# Fitting an antibody to a lipocalin-like surface

How do we cover a patch where acidic side chains sit beside greasy ones? Burying a leucine is usually rewarding, but burying a carboxylate costs energy unless something replaces its water. That is the problem posed by our target, a lipocalin-like domain-containing protein from Chitinophaga. Every structure and outcome here is computed, not measured.

Our target: MKQLVVRTFVTCILLAVTKFSYGFNSADTAFKRLITKEWKLSSYEEKGKKFPPAPQHKEDKMIFYQNNEVKSTDGGKVEYGIWKYDADKKTLTVIDNDSLEETVLKVVKLDEAGCILEYQDPQGGILKMYMLPGKVSSLENK

Our starting antibody Fv: VH: QVQLVQSGAEVKKPGSSVKVSCKASGGTSTDGRDSWVRQAPGQGLEWMGGIDPSDGTTNYAQKFQGRVTITADESTSTAYMELSSLRSEDTAVYYCARRDTKTVFSFFWGQGTLVTVSS VL: DIQMTQSPSSLSASVGDRVTITCRASQSYSKYVNWYQQKPGKAPKLLIYADDLLQSGVPSRFSGSGSGTDFTLTISSLQPEDFATYYCQQDKGTKWTFGQGTKVEIK

Modelled complex:
């Protein structure tokens, strides 16, 4: 099987964002507080249509830690990385620990109820990933 | 906690080879990428090459291509760097370093091995 | 291959000073820059990884910044134990490139 659509978190995008005035440092803190939990993959959206994960991806999840580490399960394979947030661009960058390749995701929505991340495939369309909160590990701070 | 322990200091003659070992303890030996870095007296850090022990893929700095061979033995958690055709300019402290890629993003360094090349 | 040009090569400073060291990559495709501290006779010690992330156990007076080709290490208030040589390093997985080093000396 060879499909670009089954890739979940690997490839780069560049976005421009409007800058804001001095004093919005709390946006980074608020983002860190909300993102640092377990997020389970619920569905994808492409070209306005939602669909469930492929069978090999139905258990996919990401766990973000306060020390900027991220652990993901991608088709049953556990991967480790680093995350960074750019509040001006509203982008979440995930850096794979092994390859050092980065994936830049637009943060469409993040609150207590859900997380929507958007990936722009350079050779394809826009893919939205809908994630629901899982159980957050207590005191997991690296 | 990973610790990297290197073999002891060596004195070599020009034209010979040296093989420095680097043994990892206290962690998993297959979950990192190993690099070798040298530092001549009073000089900066110079990357020589590296190896991914999971598939044996190596990458060498152009300056050392053809003279350096980096290997790993996963059964003993030991990496090796061999430098051939030694010259007096190869007198340096040789470090091994490991970047953990599969559990924790961090770097571990060996204590260094002084190699002196003199006639 | 990428070259990392570090400046200054040395500087003199007093305890309490703000110190800034810069590092420039030769290509805009630089991945991530790490910063190391090295004292005589010791192996390098990681301070900053991935441009701006503070390694565990490193004092918060150390910070990193930059992107693309231009990177900076800042020590906000120099302490006696900070007199050392500092190196920037680009990590491209199995390929590393070091800057030439910056020696920070007591004035």
């Amino acid at each position: 099987m060879k499909q670009l659509v089954v890739r979940t978190f690997v490839t780069c995008i560049l976005l421009a964002v409007t800058k804001f005035s001095y004093g919005f440092n709390s946006a980074d803190t608020a983002f860190k507080r909300l993102i640092t939990k377990e997020w389970k993959l619920s569905s994808y959206e492409e070209k306005g249509k939602k669909f469930p994960p492929a069978p090999q991806h139905k258990e996919d999840k990401m766990i973000f830690y306060q020390n900027n580490e991220v652990k993901s399960t991608d088709g049953g394979k556990v991967e480790y990385g680093i995350w960074k947030y750019d509040a001006d661009k509203k982008t979440l960058t995930v850096i794979d620990n092994d390859s050092l390749e980065e994936t830049v995701l637009k943060v469409v929505k993040l609150d207590e109820a859900g997380c929507i991340l958007e990936y722009q495939d350079p050779q394809g369309g826009i893919l939205k990933m809908y994630m629901l909160p899982g159980k957050v590990s207590s005191l997991e701070n690296k | 906690q990973v610790q990297l322990v290197q073999s002891g200091a060596e004195v070599k003659k020009p034209g010979s080879s040296v093989k420095v070992s680097c043994k990892a303890s206290g962690g998993t030996s297959t979950d990192g990428r190993d690099s070798w870095v040298r530092q001549a007296p009073g000089q900066g850090l110079e990357w020589m090459g590296g190896i991914d022990p999971s598939d044996g893929t190596t990458n060498y700095a152009q300056k050392f291509q053809g003279r350096v061979t980096i290997t790993a033995d996963e059964s003993t958690s030991t990496a090796y760097m061999e430098l051939s055709s030694l010259r007096s300019e190869d007198t340096a402290v040789y470090y091994c370093a490991r970047r953990d890629t599969k559990t924790v993003f961090s770097f571990f360094w060996g204590q260094g091995t002084l190699v002196t090349v003199s006639s | 291959d990428i070259q990392m040009t570090q400046s200054p090569s040395s500087l003199s400073a007093s305890v309490g000073d703000r110190v800034t060291i810069t590092c420039r990559a030769s290509q805009s495709y630089s991945k991530y820059v790490n910063w190391y501290q090295q004292k005589p006779g010791k192996a390098p010690k990681l301070l900053i990884y991935a441009d701006d992330l503070l390694q565990s156990g490193v004092p918060s007076r150390f910070s990193g910044s930059g992107s693309g080709t231009d990177f900076t290490l800042t020590i906000s208030s120099l302490q006696p134990e900070d007199f050392a040589t500092y190196y920037c390093q680009q990590d491209k997985g199995t390929k590393w490139t070091f800057g030439q080093g910056t020696k920070v000396e007591i004035k």

Numbering is sequential along each chain. Antibody residues are marked heavy or light, and the rest are the target's. Each candidate is built on the best design so far, the parent, which only an improvement replaces.

## Heavy V104->P / light Y29->V / light K31->L

Heavy V104, in CDR-H3, grazes E69 and N97. In CDR-L1, light Y29 has no steady partner, while light K31 forms a salt bridge with E101. Under these mutations, the predicted interface becomes far weaker. No reliable pose emerges, so we can only suspect the lost charge or altered loop shapes.

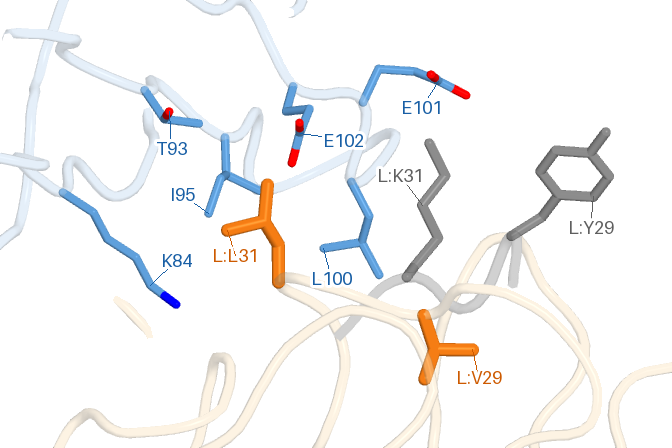
Light K31->L / light Y29->V are overlaid on the parent's pose near I95 and E101, with old side chains gray, new ones orange and target residues blue. Only one of the repeated predictions is pictured each time, with dashes for its possible hydrogen bonds; the description keeps to bonds found in a majority of the models.

## Heavy R99->T / light Y49->H

Heavy R99 hydrogen-bonds to the backbone of N97 and D98 and leans on L100. Light Y49, in the framework, rests on I82. What this candidate does to predicted binding is reduce it sharply. Its placement is uncertain, but the smaller side chains may leave gaps.

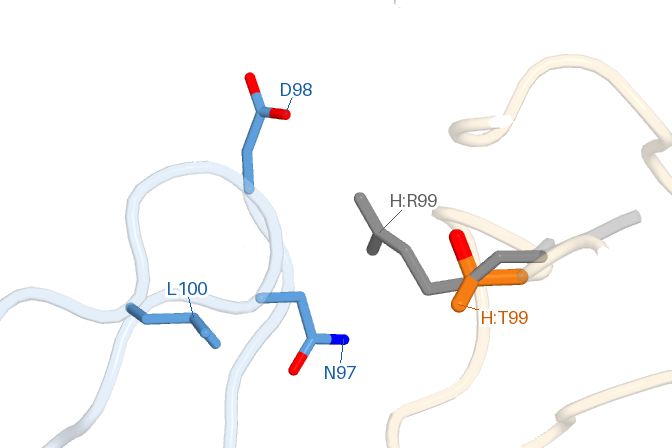
Heavy R99->T is shown with N97, D98 and L100.

## Heavy D52->K / light Y32->K

Heavy D52, in CDR-H2, sits near the likewise negative D98. Light Y32 touches I95 and hydrogen-bonds to E102. Swap in the lysines and we get a stronger predicted binder, our new parent.

Heavy K52 forms a salt bridge with D98, and light K32 with E102 while still touching I95. The pose shifts, and heavy F105 leaves N97. Charge complementarity probably helps, though we cannot divide the credit.

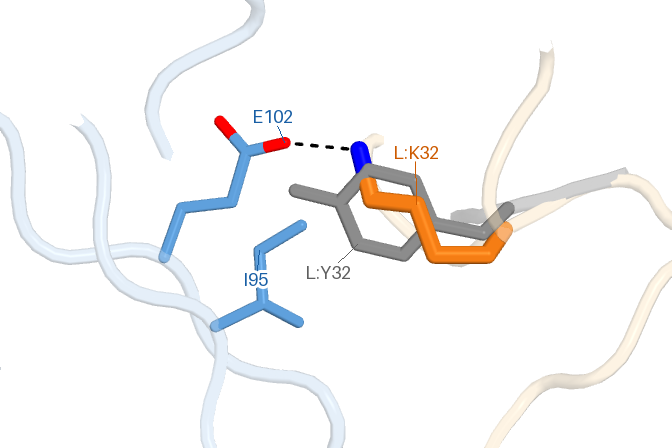
Light Y32->K appears with I95 and E102, the old binder laid onto the new pose.

## Light D91->F / light G93->P

In CDR-L3, light D91 lies against L100, and light G93 skims D98 and L100. This candidate is predicted to bind far less strongly. Both new residues meet L100, but heavy K52 and heavy R99 lose their bonds to D98. Perhaps the added bulk disturbs that neighboring polar network.

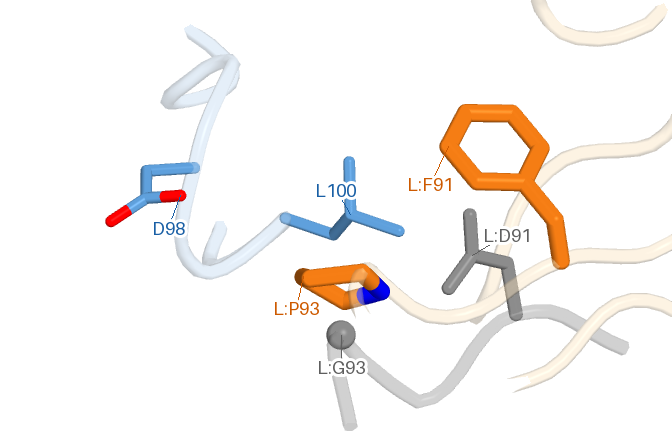
Light D91->F / light G93->P are drawn with D98 and L100.

## Heavy T101->V / heavy T103->E / light L53->H

Both threonines make backbone hydrogen bonds with N97, and heavy T101 also rests against N97 and D98. Light L53, in CDR-L2, touches N68 and K84. The computed binding verdict is strongly unfavorable. We have no dependable pose, though a new carboxylate may suit this acidic surface poorly.

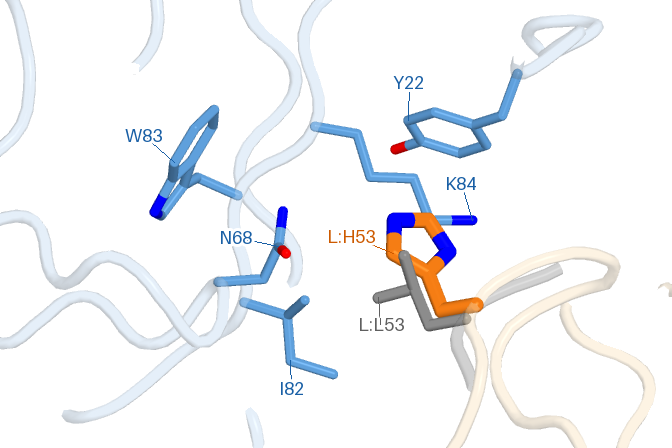
Light L53->H is overlaid on the parent's pose beside N68, I82 and K84.

## Heavy T101->I / heavy T103->S / light G93->P

Again we change the threonines that bond to N97, now with light G93 at the edge of D98 and L100. Under these mutations, the modelled interface becomes far stronger, and this is our new parent.

Heavy I101 keeps the N97 backbone bond and D98 contact, heavy S103 hydrogen-bonds to E69, and light P93 covers S99 and L100. Light L53 trades K84 for I82, and heavy R99 gives up its backbone bonds. The new packing and E69 bond plausibly outweigh that loss. The same proline appears in an earlier losing candidate, so its company seems to matter.

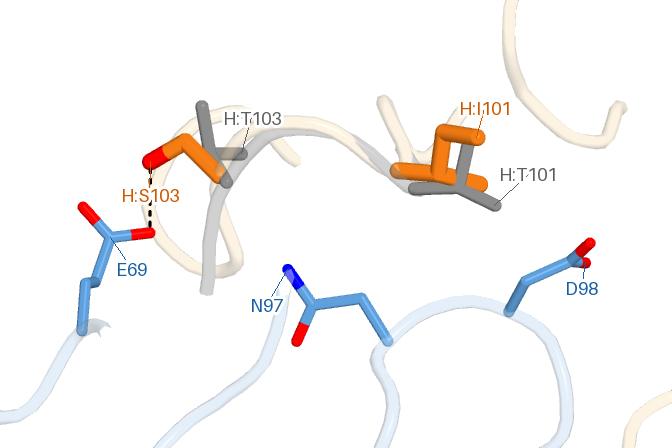
Heavy T101->I / heavy T103->S are shown with E69, N97 and D98.

## Heavy F105->V / light P93->I

Heavy F105 now lies against N67 and E69, and light P93 against S99 and L100. The effect on predicted binding is a large reduction. Heavy V105 hardly reaches E69, light I93 meets D98 instead, and light D91 leaves L100. Either ring may supply a fit that its replacement lacks.

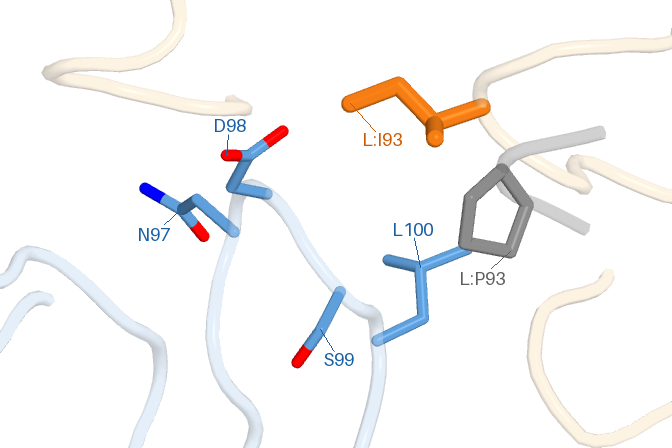
Light P93->I appears with D98, S99 and L100.

## Heavy S103->G / light K92->S

Heavy S103 hydrogen-bonds to E69, while light K92 only brushes L100. Make these swaps and we end up with a weaker predicted binder. Light S92 stays peripheral. Heavy G103 and heavy R99 bond to N97, but heavy V104 loses its E69 backbone bond and I82 contact. The serine hydroxyl may help hold CDR-H3 toward E69.

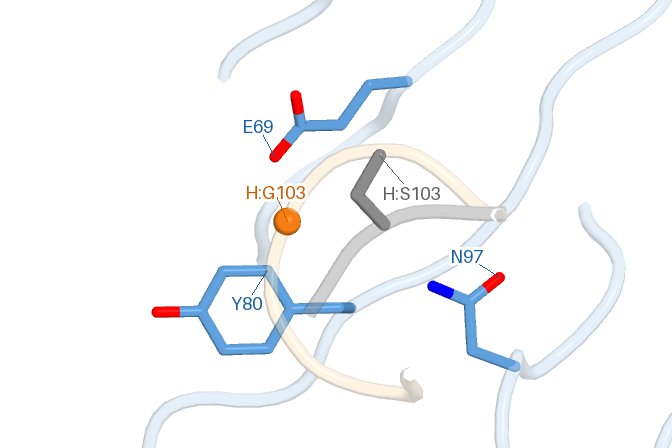
Heavy S103->G is drawn with E69, Y80 and N97.

## Heavy S103->R / light Y49->S

Here we replace heavy S103, a partner of E69, and light Y49, which covers I82. We expect this candidate to bind far less strongly. Heavy R103 scarcely meets E69, and light S49 has no lasting contact. An opposite charge apparently needs the right geometry, and the missing aromatic ring may cost us too.

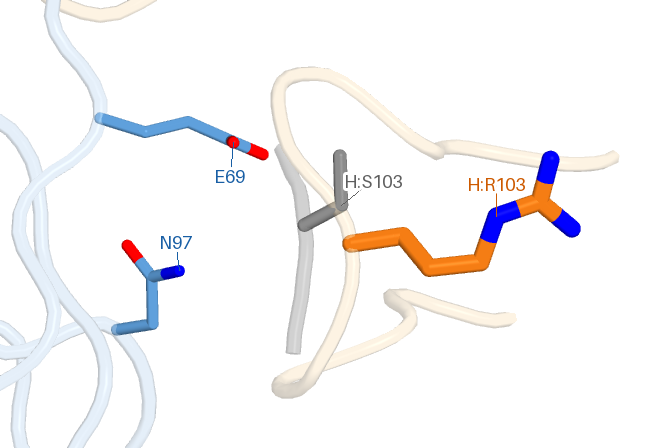
Heavy S103->R is shown with E69 and N97.

## Heavy K102->D / light K32->Y / light D91->E

Heavy K102 rests on Y80, light K32 touches I95 and pairs with E102, and light D91 meets L100. The predicted verdict on binding is strongly unfavorable. Contact with Y80, I95 and L100 survives, but the E102 salt bridge goes. Removing positive charge opposite an acidic site is a likely cause.

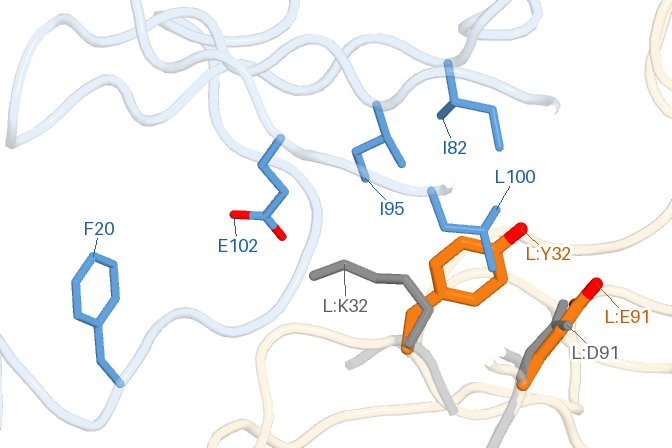
Light K32->Y / light D91->E appear with I95, L100 and E102.

## Heavy F105->E / light K31->M / light K32->R

Heavy F105 covers N67 and E69, light K31 now lacks a steady partner, and light K32 pairs with E102. Under these mutations, the computed interface becomes far weaker.

The pose shifts, and light M31 finds K84, T93 and I95. However, heavy E105 faces the negative E69, and light R32 turns to L100. Repulsion and the lost salt bridge probably outweigh the added packing.

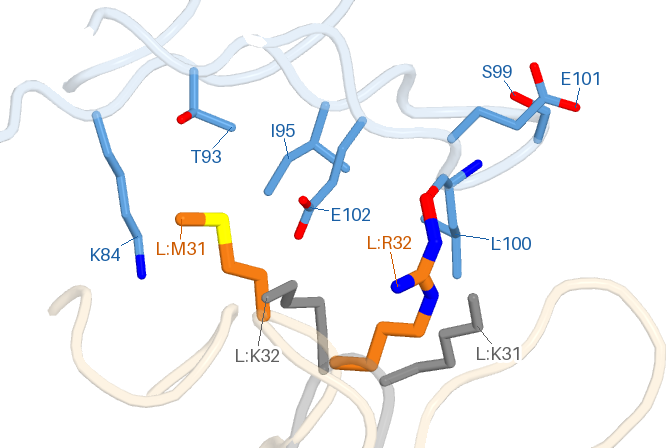
Light K31->M / light K32->R appear with K84, I95, L100 and E102, the old binder laid onto the new pose.

## Heavy R33->G / heavy V104->K

Heavy R33, in CDR-H1, forms a salt bridge with D98. Heavy V104 touches I82 and makes a backbone bond with E69. This pair greatly reduces modelled binding. In a shifted pose, heavy G33 has no stable contact, and heavy K104 holds E69 but leaves I82. Heavy S103 and heavy F105 lose E69, suggesting a disturbed loop on top of the missing salt bridge.

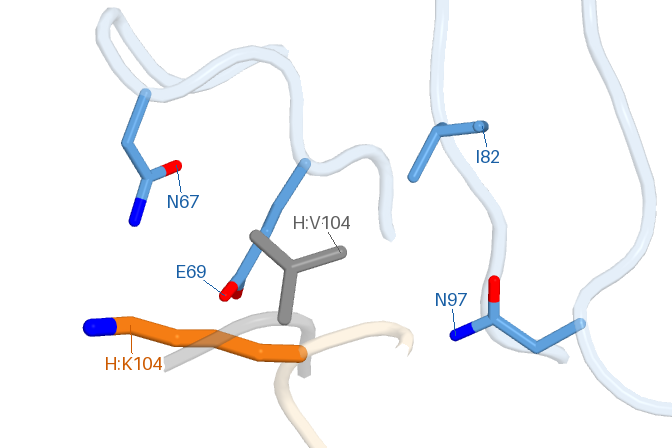
Heavy V104->K is drawn with N67, E69 and I82.

## Heavy K102->T / heavy F105->L / light L53->W

Heavy K102 touches Y80, heavy F105 meets N67 and E69, and light L53 spans N68 and I82. Swap all three and the predicted binder ends up much weaker. Heavy T102 keeps Y80 and light W53 adds K84, but heavy L105 only skims its partners. As with valine, losing the aromatic face may be responsible.

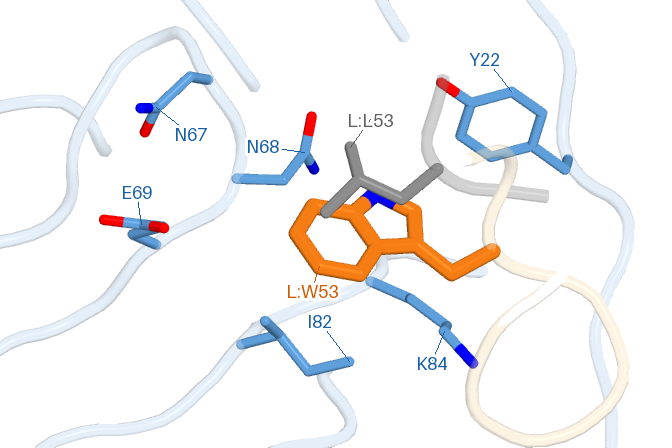
Light L53->W is shown with N68, I82 and K84.

## Heavy R33->Y / light Y49->F / light D91->T

Heavy R33 pairs with D98, light Y49 rests on I82, and light D91 on L100. This candidate is predicted to bind less strongly. Light F49 retains I82, heavy Y33 offers D98 a neutral hydrogen bond, and light T91 hardly reaches L100. Those last two changes are the likelier costs.

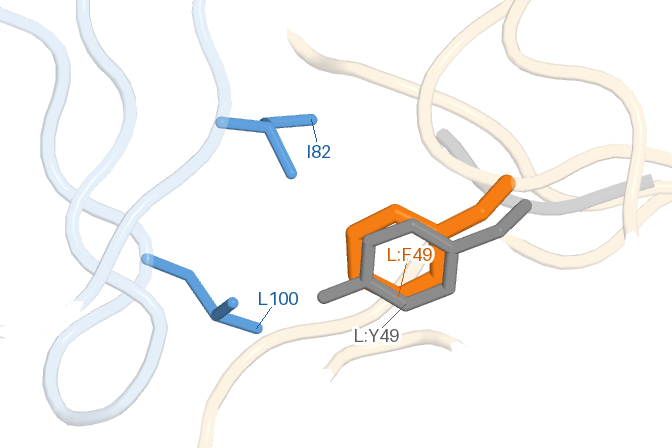
Light Y49->F appears with I82 and L100.

## Heavy K52->Y / heavy F105->L / light K32->R

Heavy K52 and light K32 pair with D98 and E102 respectively, while heavy F105 covers N67 and E69. The computed binding verdict is strongly unfavorable. Heavy Y52 and heavy L105 make only glancing contact, heavy R33 loses its D98 salt bridge, and light R32 again settles on L100. Arginine seems a poor stand-in for this lysine, though it never changes alone.

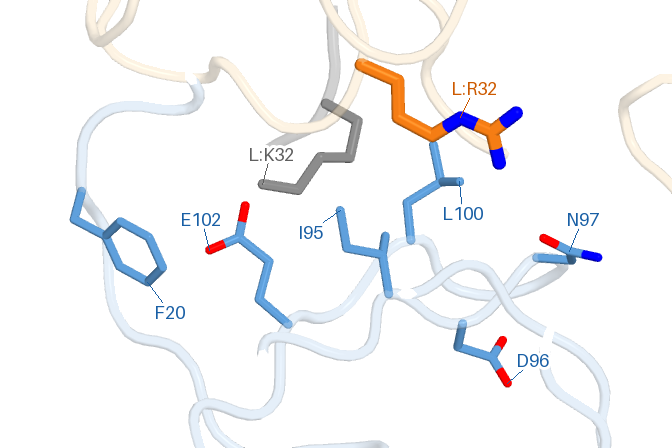
Light K32->R is drawn with I95, L100 and E102.

## Heavy D52->K / heavy T101->I / heavy T103->S / light Y32->K / light G93->P

These mutations together give our best design, with a confidently modelled interface and far better predicted binding than the start.

Its sequence: VH: QVQLVQSGAEVKKPGSSVKVSCKASGGTSTDGRDSWVRQAPGQGLEWMGGIKPSDGTTNYAQKFQGRVTITADESTSTAYMELSSLRSEDTAVYYCARRDIKSVFSFFWGQGTLVTVSS VL: DIQMTQSPSSLSASVGDRVTITCRASQSYSKKVNWYQQKPGKAPKLLIYADDLLQSGVPSRFSGSGSGTDFTLTISSLQPEDFATYYCQQDKPTKWTFGQGTKVEIK

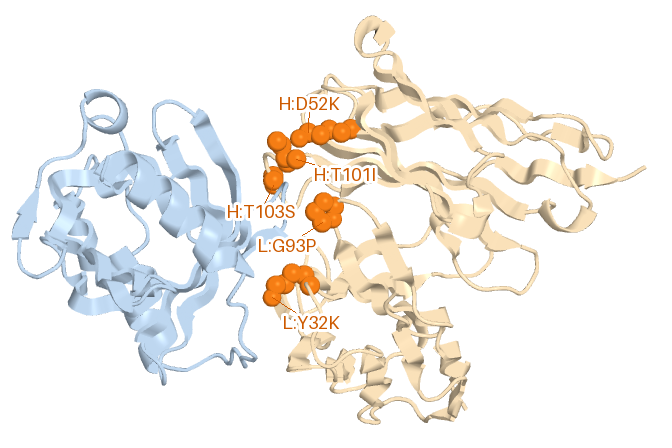
The whole complex shows the target in pale blue and the binder in pale orange, with mutated side chains as orange spheres.

So what does this target want? Our mutations come in groups, so individual preferences are inferences. The predictions favor positive charges that reach its acids: heavy R33 and heavy K52 at D98, and light K32 at E102. In return, light D52 offers an acid to K84, which also bonds to the backbone of light A50.

In CDR-H3, they favor a small hydroxyl at heavy 103 for E69, branched hydrophobic residues at heavy 101 and heavy 104, and an aromatic ring at heavy 105. Light Y49 and light L53 cover I82, while light D91 and light P93 fit against L100.

They disfavor adding acids to CDR-H3, shrinking the aromatic contacts, and putting long cations at heavy 103 or heavy 104. Extra packing seems a poor trade when it comes at the cost of an established salt bridge.